# Side-chain substitutions in a minibinder against UDP-glucose 4-epimerase

The target is a UDP-glucose 4-epimerase from Bacillota, or possibly one domain of it. Its site comprises a largely nonpolar helix face, a glycine-containing loop and a β-strand, with acidic residues nearby.

Target sequence: MKKANTYLFKKQILESKEITVTDSNMTRFMMTLSEAVDLTLEACVRAQGGEIFVLKMPVICLKDLVDVTIEEVSKKYNVNSEEIKIKEIGLRPGEKLYEELMTCEESKNAVELDRMFVIPSLYSNKFSGENEGAPLAKVQNYSSHNQIPLTKQELKELILKEEII

Starting binder, 66 residues: MEKIAEPSAKNLEKLLKILEELEKQGIKEVPSDFIFDPINKKTIIKGPESSLDIKLLKKRIKEKLS

All structures and binding outcomes here are computed predictions, not measurements. Substitutions always refer to the binder, and each design is compared with the parent sequence, the best design up to that point.

## The paired strands and their surroundings

Design 1 combines p.Glu2Leu, p.Lys46Asp and p.Pro48Ala. Binder Glu2 has no steady contact, and Pro48 rests on target Met31 and Met57. Lys46, in binder strand 2, pairs its backbone with target Phe53 and Leu55, hydrogen-bonds to the Leu101 backbone and forms a salt bridge with Glu106. For this variant, predicted affinity declines sharply. No reliable binding arrangement emerges, so repulsion between Asp46 and target Glu106 is only a possible cause.

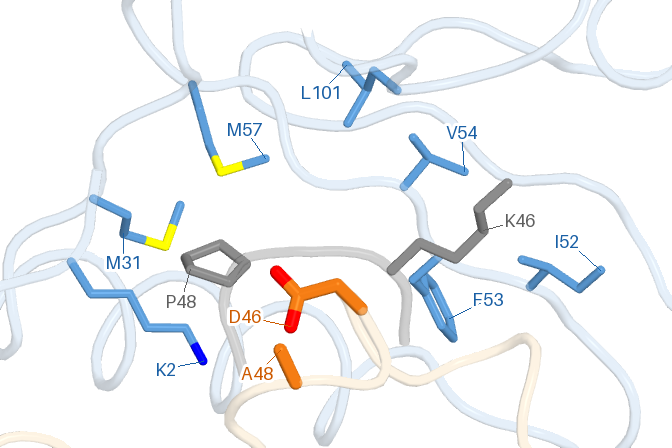
Substitutions p.Lys46Asp and p.Pro48Ala are overlaid on the parent's pose near target Met31, Val54, Met57 and Leu101, with old side chains gray, new ones orange and target residues blue. Each close-up shows one of several predicted models, with close polar atoms joined by dashes; only those that persist from model to model count as bonds in the text.

Design 2 carries p.Ser8Gly, p.Ser32Ile and p.Lys46Arg. Binder Ser8 shares a backbone hydrogen bond with target Val45, Ser32 grazes target Thr40, and Lys46 pairs with target Glu106. With these substitutions in the binder, predicted affinity rises, and all three enter the parent sequence. Arg46 keeps the lysine's contacts, Gly8 loses the backbone bond and Ile32 remains marginal. Arginine's broad guanidinium group may suit the acid and nearby carbonyl better, but its contribution is not isolated.

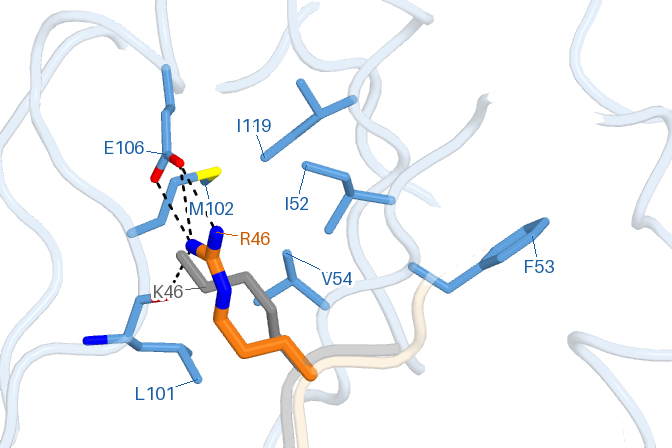
Substitution p.Lys46Arg is shown with target Ile52, Val54, Leu101 and Glu106.

Design 3 introduces p.Leu15Ile, p.Ile45Tyr and p.Lys64Phe. The old residues respectively skim target Leu41 and Cys44, contact Thr40 and Leu55, and lie against Leu41. Compared with the parent sequence, the set produces looser predicted binding. Tyr45 keeps the same partners and Phe64 adds target Asp38, but binder Thr43 loses its bond to target Glu51, and binder Leu52 leaves target Ala36 and Thr40. The bulky ring at 45 may displace its neighbors.

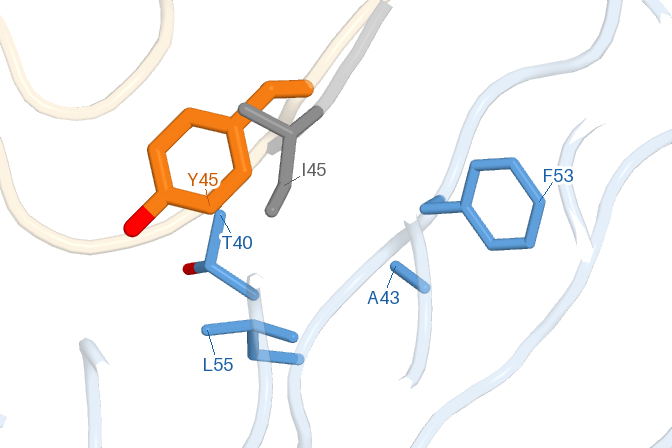
Substitution p.Ile45Tyr is shown with target Thr40, Ala43, Phe53 and Leu55.

Design 4 pairs p.Leu12Met with p.Arg46Gln. Leu12, in binder helix 1, sits on target Cys44 and Val45, while Arg46 reaches target Leu101 and Glu106. Predicted affinity goes down steeply. Met12 adds contact with target Leu41, whereas Gln46 retains strand pairing but loses the Leu101 bond and the salt bridge. The missing charge is a likely cause, although methionine may contribute.

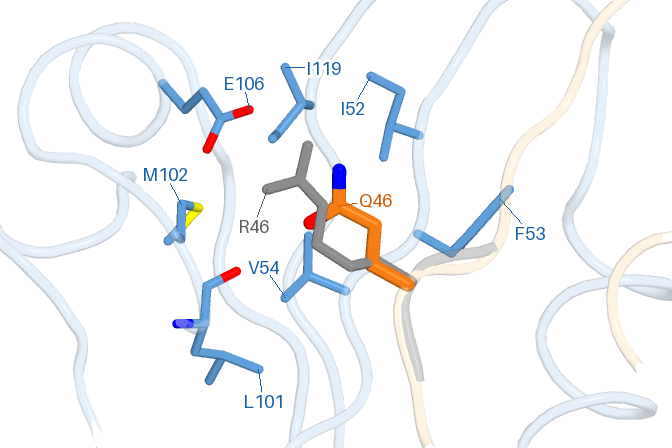
Substitution p.Arg46Gln appears beside target Val54, Leu101 and Glu106.

Design 5 contains p.Thr43His and p.Ile45Phe. Binder loop residue Thr43 hydrogen-bonds to target Gly50 and Glu51, and Ile45 touches target Thr40 and Leu55. Modelled in the complex, the variant appears to be a weaker binder. Phe45 keeps its partners, but His43 loses both bonds, and binder Ile44 loses its backbone bond to target Glu51. The two rings plausibly pry open this end of the pairing.

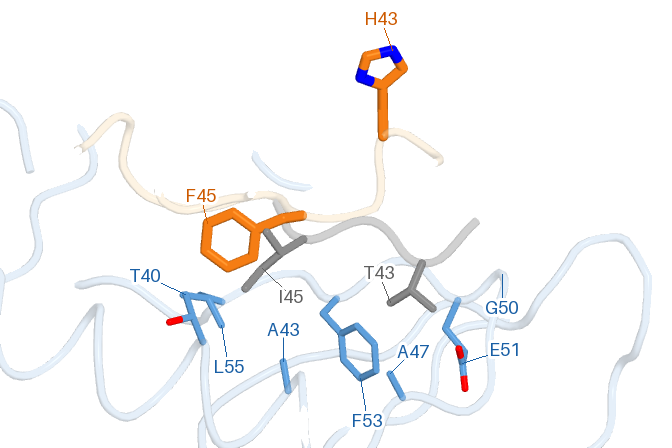
Substitutions p.Ile45Phe and p.Thr43His appear with target Thr40, Gly50, Glu51 and Leu55.

Design 6 combines p.Asn11Ala, p.Ile44Glu and p.Ile45Val. Binder Asn11 bonds to the target Cys44 backbone, Ile44 pairs with target Glu51 and Phe53, and Ile45 spans target Thr40 and Leu55. The computed effect is inconsequential, so the parent sequence stays. Ala11 disengages, Glu44 preserves the pairing and Val45 retains only Leu55. Backbone bonding may explain why position 44 accepts such a different side chain.

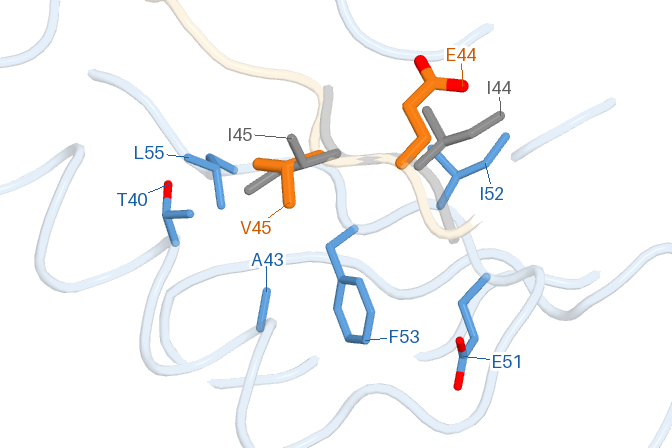
Substitutions p.Ile44Glu and p.Ile45Val are drawn with target Glu51, Ile52, Phe53 and Leu55.

Design 7 carries p.Ile32Val, p.Lys42Arg and p.Arg46Gln. Binder Ile32 brushes target Thr40, Lys42 brushes target Gly50 and Glu51, and Arg46 engages target Ile52, Leu101 and Glu106. For this variant, predicted affinity declines. Val32 and Arg42 stay peripheral, while Gln46 loses those three partners. A second decline with glutamine strengthens the case for a positive charge here.

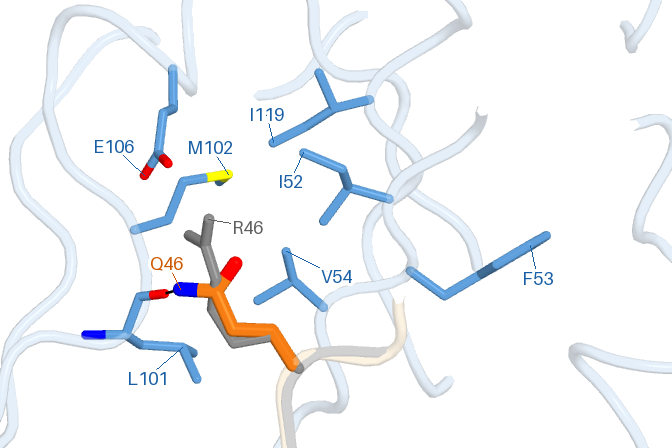
Substitution p.Arg46Gln is drawn with target Ile52, Leu101 and Glu106.

## The target helix and the glycine-containing loop

Design 8 pairs p.Leu12Tyr with p.Ser51Glu. Binder Leu12 contacts target Cys44 and Val45, and Ser51 only grazes target Leu33. With both substitutions in place, predicted affinity falls. Glu51 of the binder remains marginal. Tyr12 gains packing and a hydrogen bond at target Leu41, but binder Lys64 loses contact with that residue, suggesting that the ring competes for space.

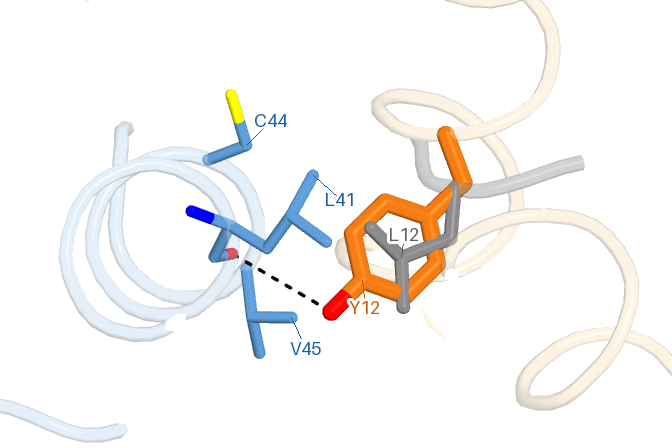
Substitution p.Leu12Tyr is shown with target Leu41, Cys44 and Val45.

Design 9 introduces p.Leu12Asn, p.Thr43Asp and p.Ile44Lys. The old side chains respectively touch target Cys44 and Val45, bond to Gly50 and Glu51, and rest on Ile52. Relative to the parent sequence, the set produces much looser predicted binding. Asn12 and Lys44 give up nonpolar packing. Asp43 bonds to the target loop backbone but brings its charge close to target Glu51. Repulsion and lost packing probably outweigh the new bonds.

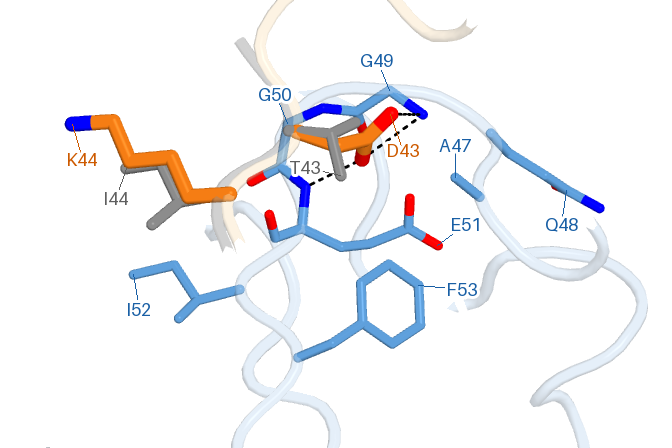
Substitutions p.Thr43Asp and p.Ile44Lys appear along target Ala47 to Phe53.

Design 10 contains p.Ile32Leu, p.Ile35Glu and p.Lys42Arg. In binder helix 2, Ile32 skims target Thr40 and Ile35 lies against target Thr40 and Cys44, while loop residue Lys42 skims target Gly50 and Glu51. Predicted affinity stays about the same, and the parent sequence is retained. Leu32 remains peripheral and Glu35 disengages, but Arg42 gains a backbone bond to target Gly50, which may compensate.

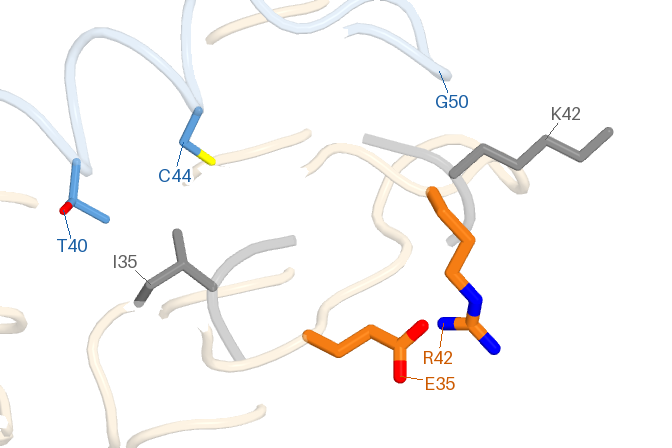
Substitutions p.Lys42Arg and p.Ile35Glu are shown with target Thr40, Cys44 and Gly50.

## Binder strand 2 and its flanking loops

Design 11 pairs p.Ile45Val with p.Glu49Tyr. Binder Ile45 touches target Thr40 and Leu55, and Glu49 scarcely reaches target Met1. In the modelled complex, the variant appears to be a stronger binder, and it becomes the parent sequence. Val45 keeps only Leu55. Tyr49 lies against target Lys2, Thr32, Leu33 and Ala36 and hydrogen-bonds to the Met31 and Leu33 backbone. This new patch is the likelier source of the gain, since Val45 also occurs in the neutral design 6, although neither substitution is tested alone.

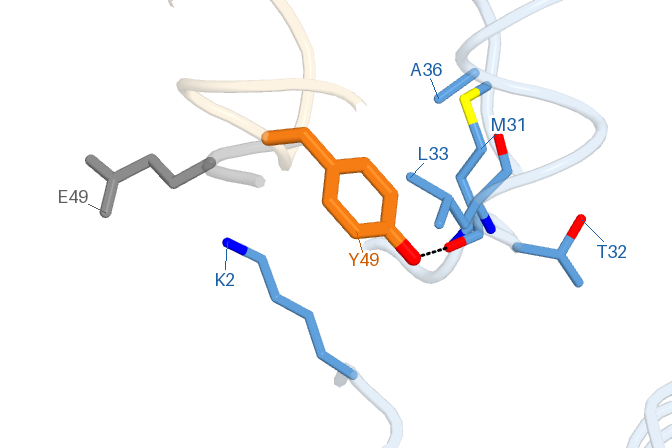
Substitution p.Glu49Tyr is drawn with target Lys2, Met31, Thr32, Leu33 and Ala36.

Design 12 combines p.Val45Leu, p.Pro48Val and p.Lys64Arg. The old residues respectively contact target Leu55, the Met31 and Met57 pair, and Leu41. The computed verdict is neutral, and nothing is carried forward. Leu45 adds target Thr40, Val48 adds target Phe29, and Arg64 forms a salt bridge with target Glu42. The contacts do not explain the lack of benefit.

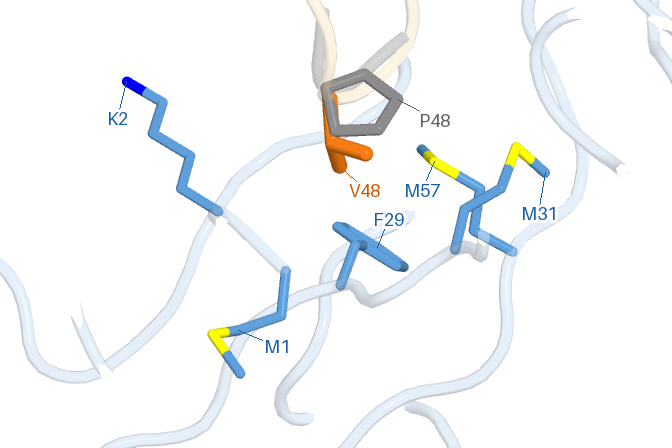
Substitution p.Pro48Val appears beside target Phe29, Met31 and Met57.

Design 13 carries p.Lys42Leu and p.Arg46Glu. Binder Lys42 lightly touches target Gly50 and Glu51, while Arg46 bonds to target Leu101 and Glu106. For this variant, predicted affinity declines. Leu42 remains marginal. Glu46 keeps the strand pairing but loses the Leu101 bond and faces Glu106 with a like charge, probably turning attraction into repulsion.

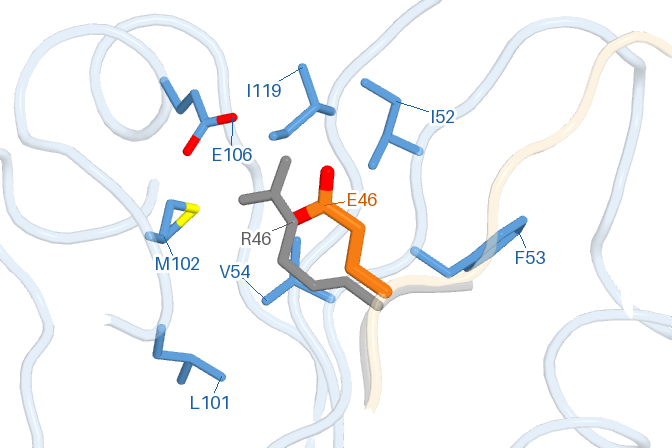
Substitution p.Arg46Glu is shown with target Val54, Leu101 and Glu106.

Design 14 introduces p.Thr43Asn, p.Pro48Ala and p.Leu56Met. Binder Thr43 bonds to target Gly50 and Glu51, Pro48 contacts target Met31 and Met57, and Leu56 in helix 3 covers target Leu33, Ser34 and Val37. With these substitutions, predicted affinity rises, and all three join the parent sequence. Asn43 bonds to both the backbone and side chain of target Glu51, Ala48 largely withdraws, and Met56 keeps the same partners. A neutral amide may suit this acidic spot, though the credit cannot be divided. The tolerance of Ala48 also points toward Asp46 as the problem in design 1.

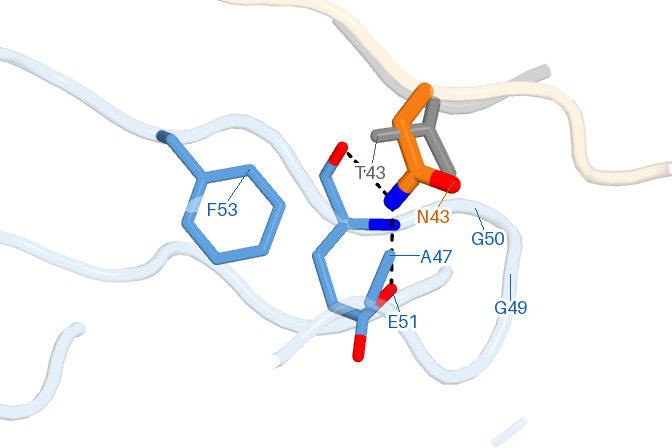
Substitution p.Thr43Asn is drawn with target Gly49, Glu51 and Phe53.

Design 15 contains p.Asn43Pro, p.Tyr49His and p.Lys64Phe. Binder Asn43 bonds to target Glu51, Tyr49 bonds to target Met31 and Leu33, and Lys64 rests on target Leu41. Against the parent sequence, the set produces far looser predicted binding. Pro43, lacking a hydrogen-bond donor, loses the Glu51 bonds, and binder Lys42 loses its backbone bond to target Gly50. His49 drops the Leu33 bond, while Phe64 keeps its partner. Weakened anchoring in both loops is the probable cause.

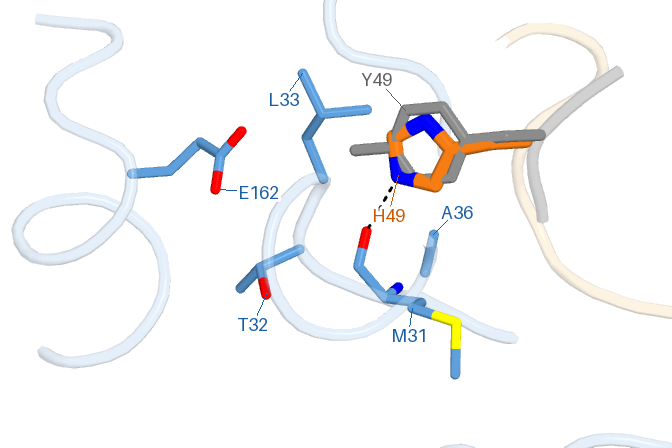
Substitution p.Tyr49His appears with target Met31, Thr32, Leu33 and Ala36.

## The binder helices and adjacent contacts

Design 16 combines p.Asn11Asp, p.Phe36Ala and p.Lys41Glu. Binder Asn11 bonds to target Cys44, Phe36 covers target Ala43, Cys44, Ala47 and Phe53, and Lys41 engages target Gln48 and Gly49. Predicted affinity goes down. All three replacements make little or no contact. Removing the ring plausibly leaves a nonpolar patch uncovered, although the lost loop contacts may matter too.

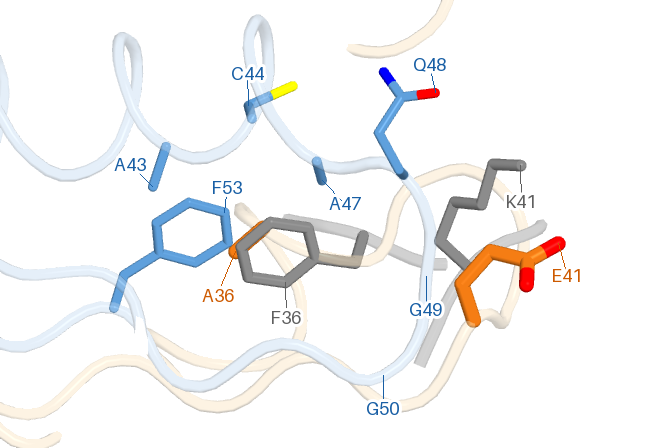
Substitutions p.Phe36Ala and p.Lys41Glu are shown with target Cys44, Ala47, Gln48 and Phe53.

Design 17 pairs p.Ile44Glu with p.Met56Leu. Binder Ile44 runs along target Glu51 to Phe53, and Met56 covers target Leu33, Ser34 and Val37. Modelled with the target, the variant seems no different as a binder and is not adopted. Glu44 preserves its contacts and Leu56 loses only Ser34, suggesting some latitude at both positions.

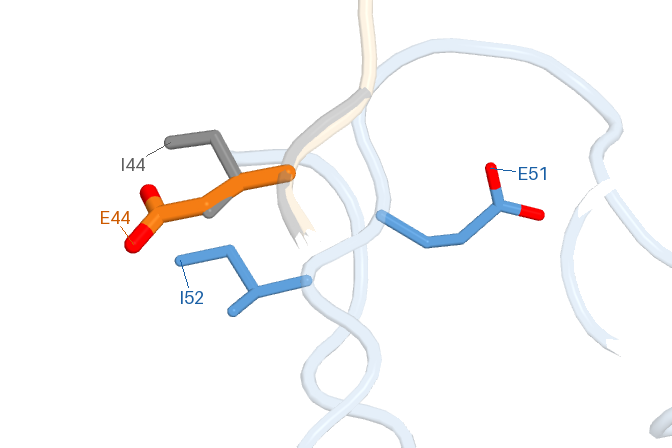
Substitution p.Ile44Glu is drawn beside target Glu51 and Ile52.

Design 18 carries p.Ile4Leu, p.Asn11Ala and p.Ile35Leu. Binder Ile4 has no stable partner, Asn11 bonds to target Cys44, and Ile35 contacts target Thr40 and Cys44. The computed effect is negligible, leaving the parent sequence unchanged. Leu4 and Ala11 make no steady contact, and Leu35 only grazes its partners. Together with designs 6 and 10, this suggests that positions 11 and 35 contribute little.

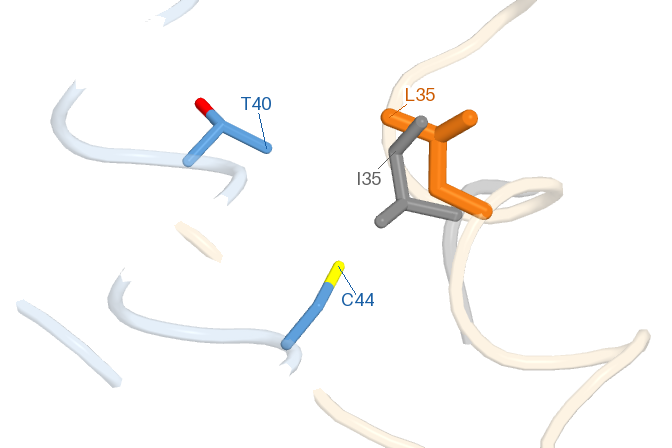
Substitution p.Ile35Leu appears with target Thr40 and Cys44.

## The whole interface

Design 14 is the best overall, with a confidently modelled interface and much stronger predicted binding than the start. It carries p.Ser8Gly, p.Ser32Ile, p.Thr43Asn, p.Ile45Val, p.Lys46Arg, p.Pro48Ala, p.Glu49Tyr and p.Leu56Met.

Final sequence: MEKIAEPGAKNLEKLLKILEELEKQGIKEVPIDFIFDPINKKNIVRGAYSSLDIKMLKKRIKEKLS

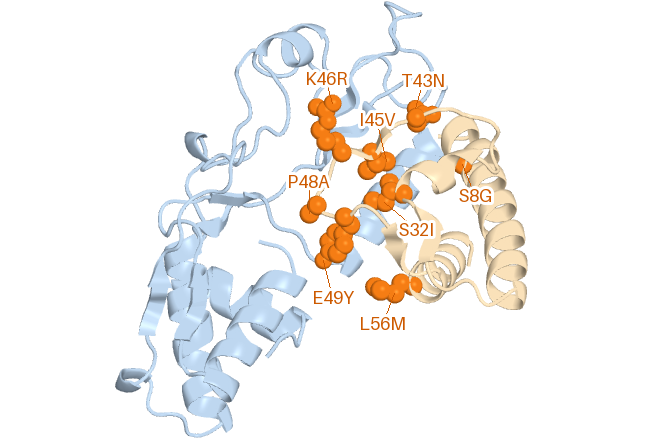
The whole final complex shows the target in pale blue and the binder in pale orange, with side chains that differ from the start as orange spheres.

The predictions favor a binder whose residues 44 to 46 pair with the target strand and are anchored at both ends. They favor a long positive side chain such as arginine at 46, facing target Glu106, and a small neutral hydrogen-bonding residue such as asparagine at 43, facing target Glu51. They also favor a compact aliphatic residue at 45 and tyrosine at 49, against target Met31 to Leu33. Binder Leu12 and Phe36 cover the target helix together with Leu52, Met56, Leu57 and Ile61, while binder Arg60 pairs with target Asp38. Positions 52, 57, 60 and 61 are never varied, so their role rests on modelled contacts alone.

Because substitutions always come in groups, these preferences are inferences. Within that limit, the predictions disfavor an acid or glutamine at binder position 46, aspartate, histidine or proline at 43, and aromatic rings at 45. They likewise disfavor the tested replacements of binder Leu12, Phe36 and Tyr49.